Editing a minibinder against a sporulation-control protein

The target was a sporulation-control protein from Pseudonocardiaceae, possibly a single domain of it: MTLSEVGIGGPSVTTVLDSPHAMPGQEVRGQLRVHGGAAAGEIGQVVLSLVTEMESETGLGGGAEYARLVVREGLRLAAGEPAILPFRLPVPWEMPITAVGGSPLPRSAAAIRTELMIPGTPGKGDLDWVRVNPLPAQQQVLDAFGQLGFSLRGNGVEAGRVRGLPQELGSYQALTFRPPTRFADRIEQVELIFVASRGELCVRLTADRREARFPHGDNDFGDFRMSHLDARVNDWAPMISGWLTLTAERGQ

The starting binder had 64 residues: MDYEIDFKLDDKIIKARISPDLSFASVISREFGGQAFIVSRDGDEFKLYSAEAELLDTTYVVLR

All structures and outcomes were computed, not measured, with each effect judged from a predicted interface.

Step 1 made Leu22Ser, which was predicted to bind more avidly than the starting design. In a binder loop, leucine had rested against target Phe221 and Asp223. Serine kept the Phe221 contact and hydrogen-bonded to Asp223, plausibly because a hydroxyl suits a carboxylate better than a hydrocarbon does. This variant became the parent, the best design so far and the base for further edits.

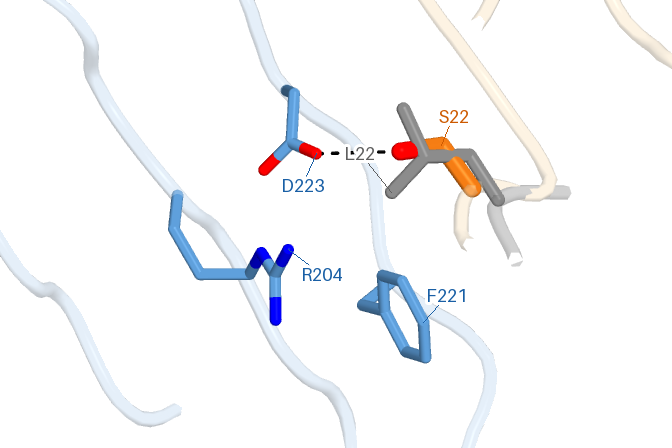
Leu22Ser with target Arg204, Phe221 and Asp223, the old side chain gray, the new one orange and target residues blue. Each close-up shows one of several predicted models, with close polar atoms joined by dashes; some don't hold up in repeat predictions, and the text doesn't count them.

Step 2 tried Gly34Phe, and the predicted effect was strongly unfavorable. This loop glycine had no steady target contact, and the variant could not be placed confidently. A large ring may not have fitted.

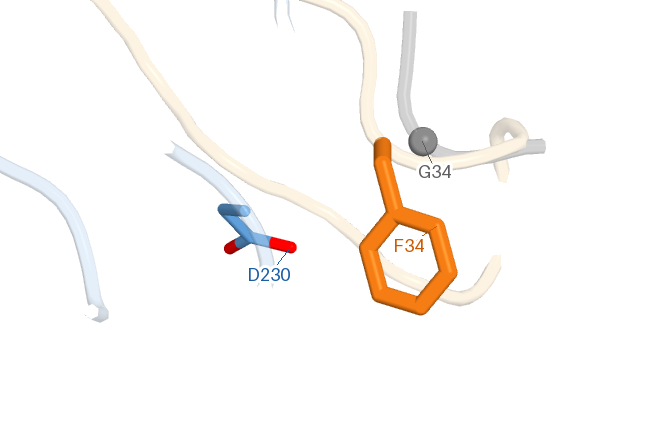
Gly34Phe laid onto the parent's pose, with target Asp230.

Step 3 paired Ser23Trp with Phe24Tyr, giving a large predicted affinity loss. In the parent, both residues had formed backbone hydrogen bonds with target Phe221. Phe24, on the binder's third strand, also bonded to target Asp223 and nestled against Trp243, Leu246, Thr247 and Arg250. No reliable pose emerged, and the two edits could not be judged separately.

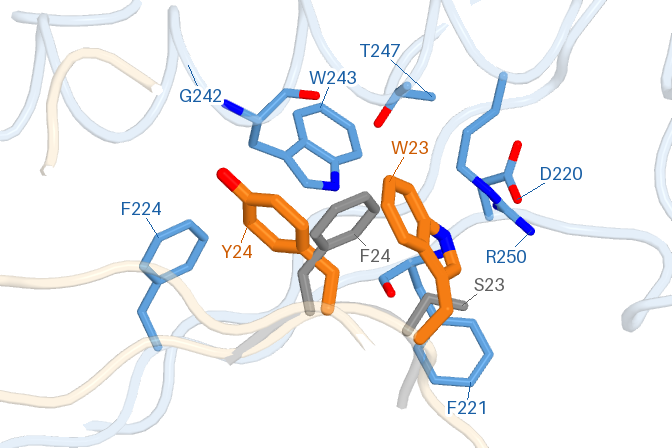
Ser23Trp and Phe24Tyr with target Asp220, Phe221 and Trp243.

Step 4 combined Ser23Trp, Phe24Tyr and Tyr49Trp, which were expected to leave the binder far less potent than the parent. Tyr49, on the binder's fifth strand, had touched target Leu246. Enlarging it did not rescue the other two edits, and the pose was again uncertain.

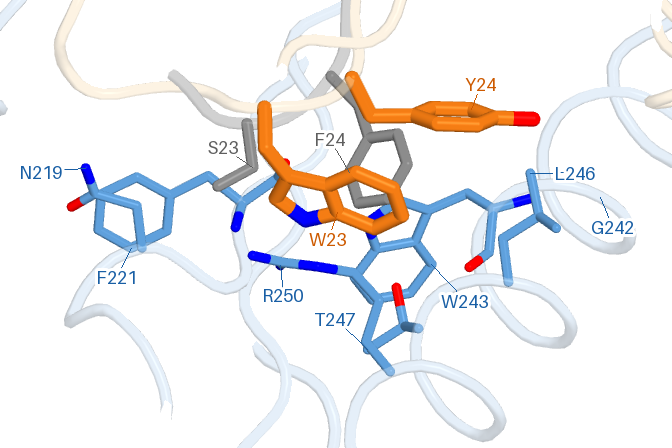
Ser23Trp and Phe24Tyr with target Phe221, Trp243 and Leu246.

Step 5 introduced Ile28Met and Glu52Asp, modelled as an unfavorable match for the target. Binder residue 28 left target Met226 and only grazed Asp230 and Asn234, while the shorter residue 52 scarcely reached target Pro238. Binder Ile38 gained contact with target Leu246, but binder Ser22 lost its hydrogen bond. Either loop edit could have been responsible.

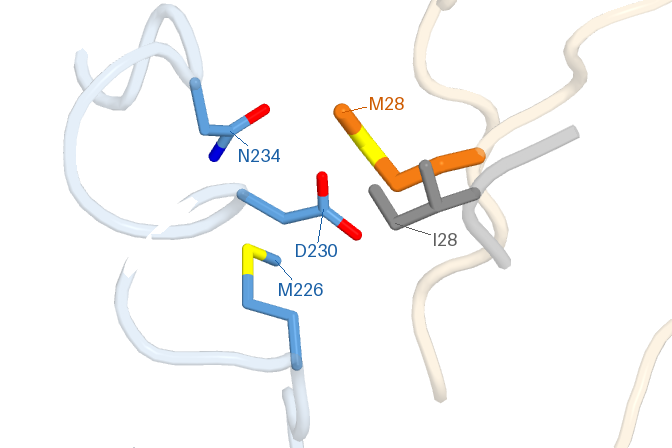
Ile28Met with target Met226, Asp230 and Asn234.

Step 6 was Ala36Arg, which, if made, would be expected to compromise binding severely. The loop alanine had lightly brushed target Asn234 and Met239. Arginine yielded no dependable pose, perhaps because its long, charged side chain lacked room.

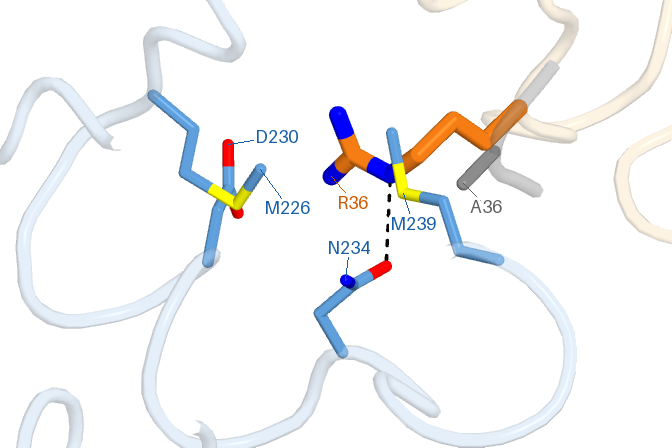
Ala36Arg with target Asp230, Asn234 and Met239.

Step 7 made Asp21Tyr and Ala36Asn, a mutant predicted to bind less avidly than the parent. Tyrosine still lay against target Arg163 but gave up aspartate's salt bridge to it. Asparagine hydrogen-bonded to target Asn234 and contacted Met239. The lost charge pair may have outweighed these additions, or asparagine may itself have been costly.

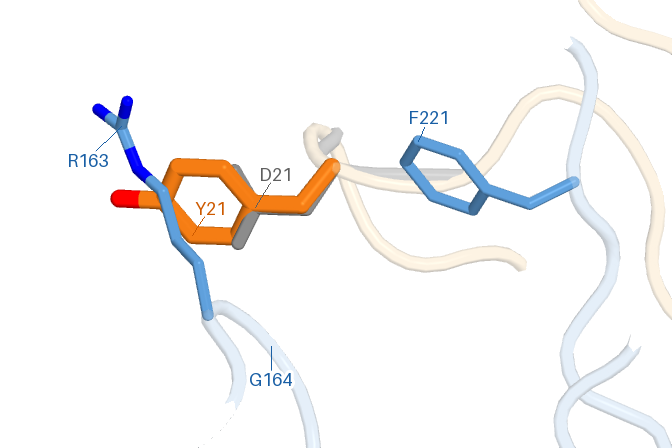
Asp21Tyr with target Arg163, Gly164 and Phe221.

Step 8 brought Ala51Pro and Glu52Gln, and the predicted effect was favorable. Proline kept alanine's contact with target Pro238, whereas glutamine touched it less than glutamate had. Binder Ile38 and Ala53 newly met target Leu246 and Thr245, respectively. Proline may have stiffened the loop helpfully, though neither edit was tested alone. Both were carried forward.

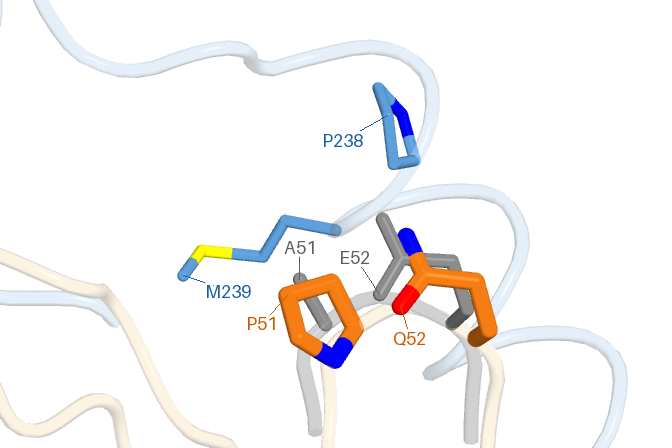
Ala51Pro and Glu52Gln with target Pro238 and Met239.

Step 9 paired Arg30Asn with Arg41Glu, giving a predicted affinity loss. Binder loop residue 30 lost its salt bridge to target Asp230. Residue 41, on the binder's fourth strand, kept its backbone hydrogen bond to target Arg250, which binder Asp42 now also touched. The broken salt bridge was only one possible cause.

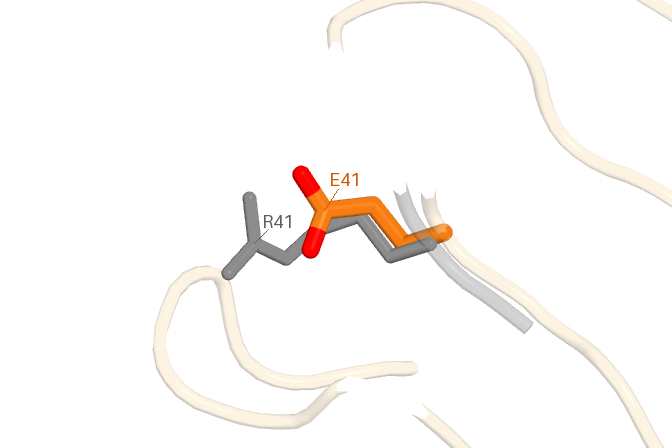
Arg41Glu, with no target residue close enough to draw.

Step 10 combined Ser22Tyr, Ser26His and Tyr49Thr, which were expected to make the binder much less potent. Binder Ser22 had hydrogen-bonded to target Asp223, and binder Ser26, on the third strand, to the backbone of target Arg225. Rings replaced both small side chains, while the ring against target Leu246 was removed. Without a trustworthy pose, the cause stayed unresolved.

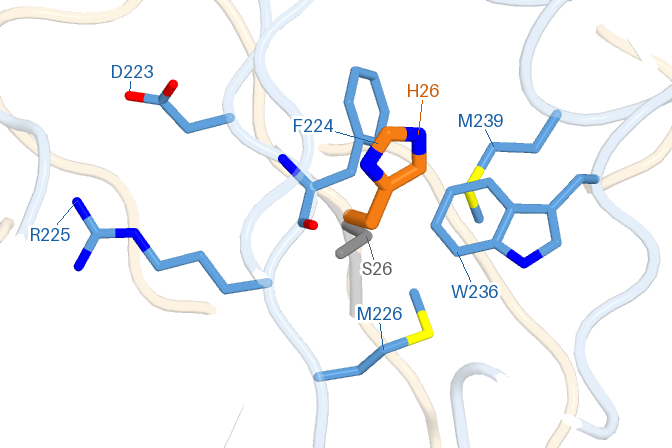
Ser26His laid onto the parent's pose, with target Phe224, Arg225 and Met239.

Step 11 tested Ser23Trp alone, modelled as a highly unfavorable match for the target. The loop serine had hydrogen-bonded to the backbones of target Asn219 and Phe221 and leaned on Asp220. Tryptophan left the pose uncertain, suggesting that bulk disturbed this close backbone pairing. It could also have accounted for steps 3 and 4.

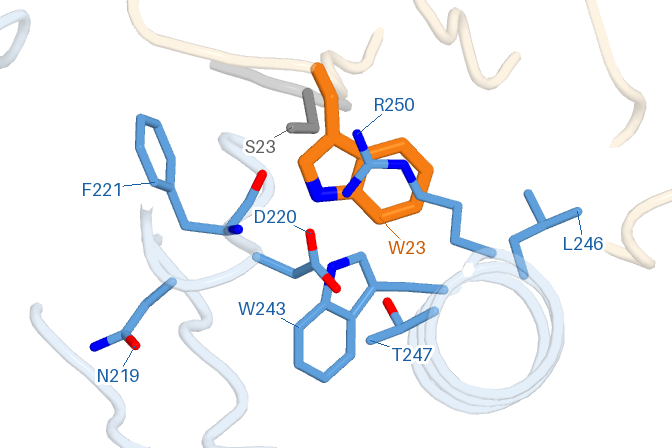
Ser23Trp with target Asn219, Asp220 and Phe221.

Step 12 was Ser23Pro with Ser26Met, which, if made, would be expected to weaken binding greatly. No convincing pose was found. Proline lacks the amide hydrogen used in backbone pairing, and methionine might have crowded serine's place beside target Phe224 and Met239, so either could have done harm.

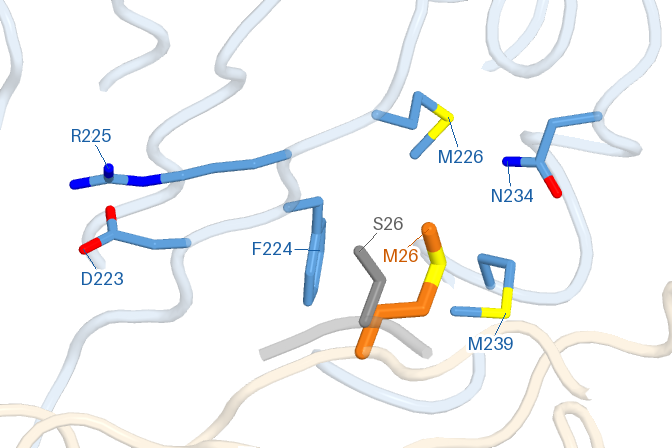
Ser26Met with target Phe224, Arg225 and Met239.

Step 13 made Asp21Glu, Ile28Val and Arg30Asp, a mutant predicted to bind far more avidly than the parent. Glutamate preserved the salt bridge to target Arg163, valine only skimmed target Met226 and Asp230, and binder residue 30 lost its salt bridge, which was apparently dispensable here. Binder Ser26 left target Met239, while binder Gln35 gained hydrogen bonds to target Asn234 and the backbone of Asp235. The loop seemed to have settled differently. All three edits passed into the parent.

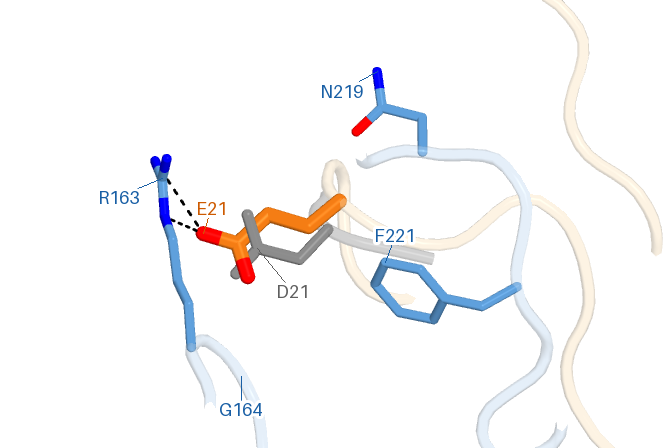
Asp21Glu with target Arg163, Gly164 and Phe221.

Step 14 tried Gly34Phe on this parent, and the predicted effect was strongly unfavorable. Glycine had lain just within reach of target Asp230, Val233 and Asn234. Phenylalanine grazed only Asp230, and binder Pro51 lost a backbone hydrogen bond with target Gly242. Together with step 2, this suggested that the loop needed glycine's small size or flexibility.

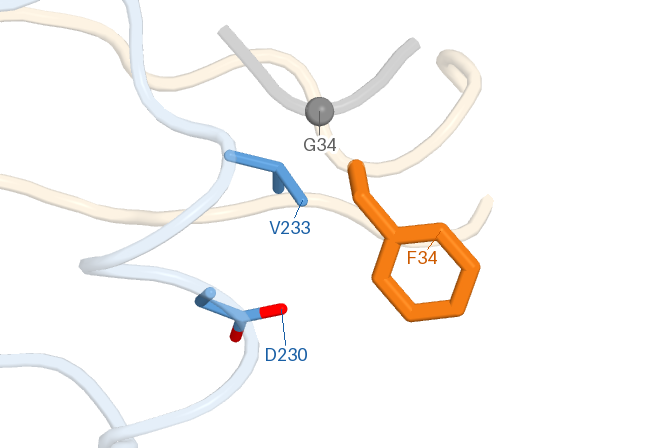
Gly34Phe with target Asp230 and Val233.

Step 15, Val28Ile, gave a large predicted affinity loss. Isoleucine regained firm contact with target Met226, as did binder Ser26 with target Met239, but binder Gln35 lost its hold on target Asn234 and Asp235. This reversal isolated valine as an important part of step 13. One extra methylene group seemed enough to unseat the loop.

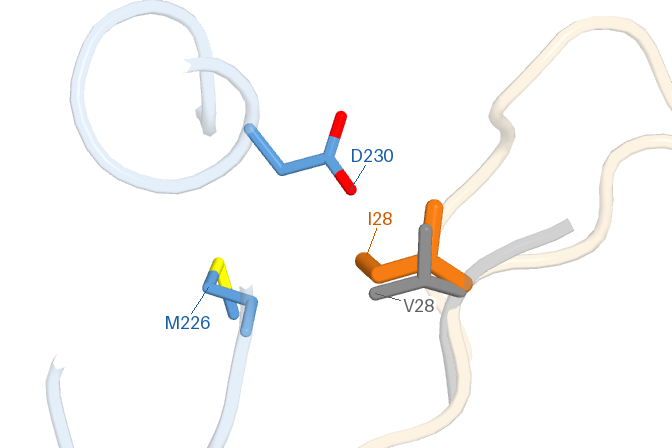
Val28Ile with target Met226 and Asp230.

Step 16 combined Phe24Trp, Ser26Arg and Gln35Asp, which were expected to render the binder far less potent. Two edits enlarged strand residues lying against target Phe224, and the third put a negative charge near target Asp235. Crowding and repulsion were both plausible, but the pose was too uncertain to tell.

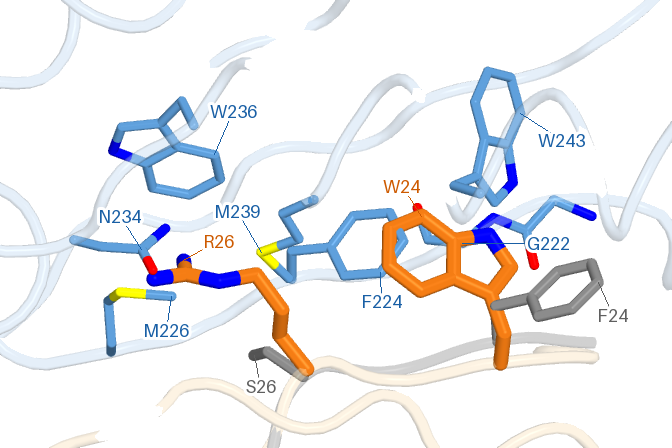
Phe24Trp and Ser26Arg laid onto the parent's pose, with target Phe224, Met239 and Trp243.

Step 17 tested Phe24Tyr alone, modelled as having essentially no effect on binding. Tyrosine kept the backbone pairing and most ring contacts. It added a hydrogen bond to the backbone of target Leu246 but left Arg250, and binder Ser22 lost its bond to target Asp223. These changes may have cancelled out, and the parent kept phenylalanine.

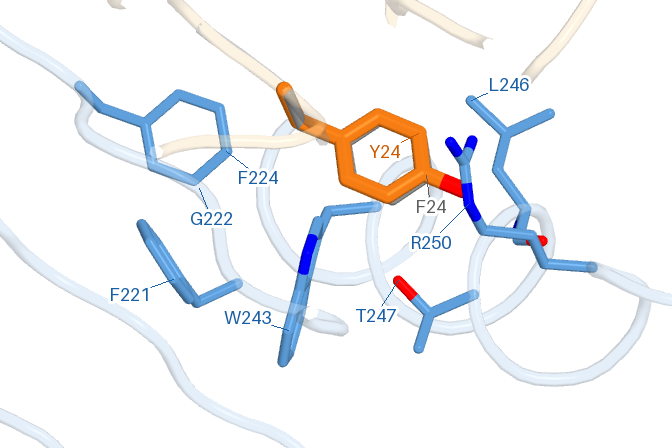
Phe24Tyr with target Phe224, Trp243, Leu246 and Arg250.

Step 18 was Ala36Ser, which, if made, would be expected to impair binding severely. Alanine had hydrogen-bonded through its backbone to target Asn234 and rested on Met239. Serine still bonded to Asn234 but lost Met239, which binder Ser26 picked up, and binder Gln35 lost its contacts. A small nonpolar side chain appeared to position this loop, and alanine stayed.

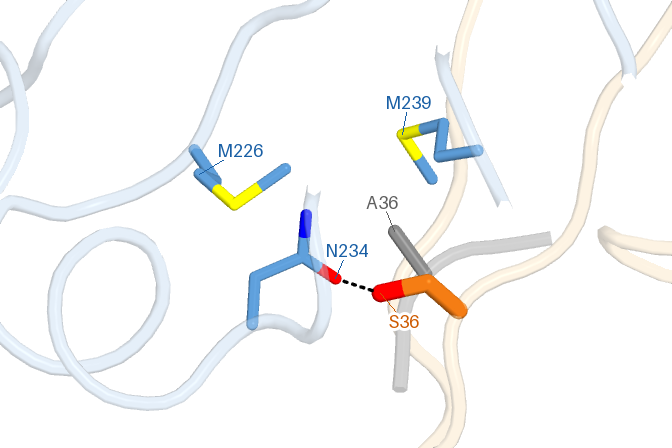
Ala36Ser with target Met226, Asn234 and Met239.

The best design overall came from step 13 and carried Asp21Glu, Leu22Ser, Ile28Val, Arg30Asp, Ala51Pro and Glu52Gln. It had a confidently modelled interface and was predicted to bind far better than the starting design.

Its sequence was: MDYEIDFKLDDKIIKARISPESSFASVVSDEFGGQAFIVSRDGDEFKLYSPQAELLDTTYVVLR

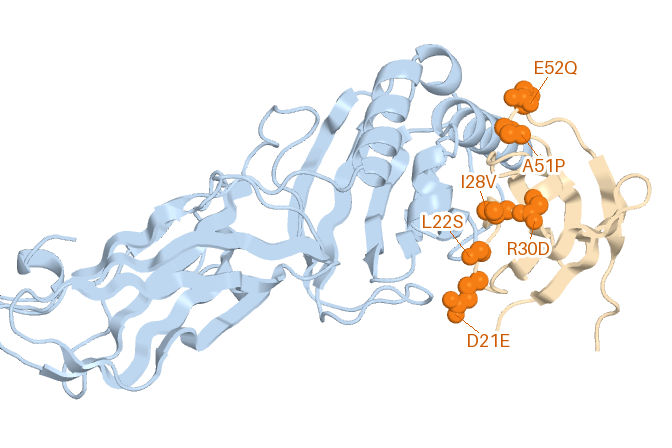
The final complex, with the target pale blue, the binder pale orange and side chains that differ from the start as orange spheres.

For this target, the predictions favored a binder whose residues 23 and 24 paired with the target backbone at Phe221 and Asp223. Binder position 24 suited phenylalanine or tyrosine against the target helix bearing Trp243 and Leu246. Around it, the preferred binder had an acid at 21 facing target Arg163 and small serines at 22, 23 and 26. Binder Ile38, Tyr49, Pro51 and Ala53 covered more of that helix with largely nonpolar contacts, though none was tested singly.

The predictions also favored valine at 28, glycine at 34 and alanine at 36, in the binder loop that presented Gln35 to target Asn234 and Asp235. They argued against bulky rings at 23 or 34, larger residues at 28 and polar ones at 36, even where the new side chain made a contact of its own.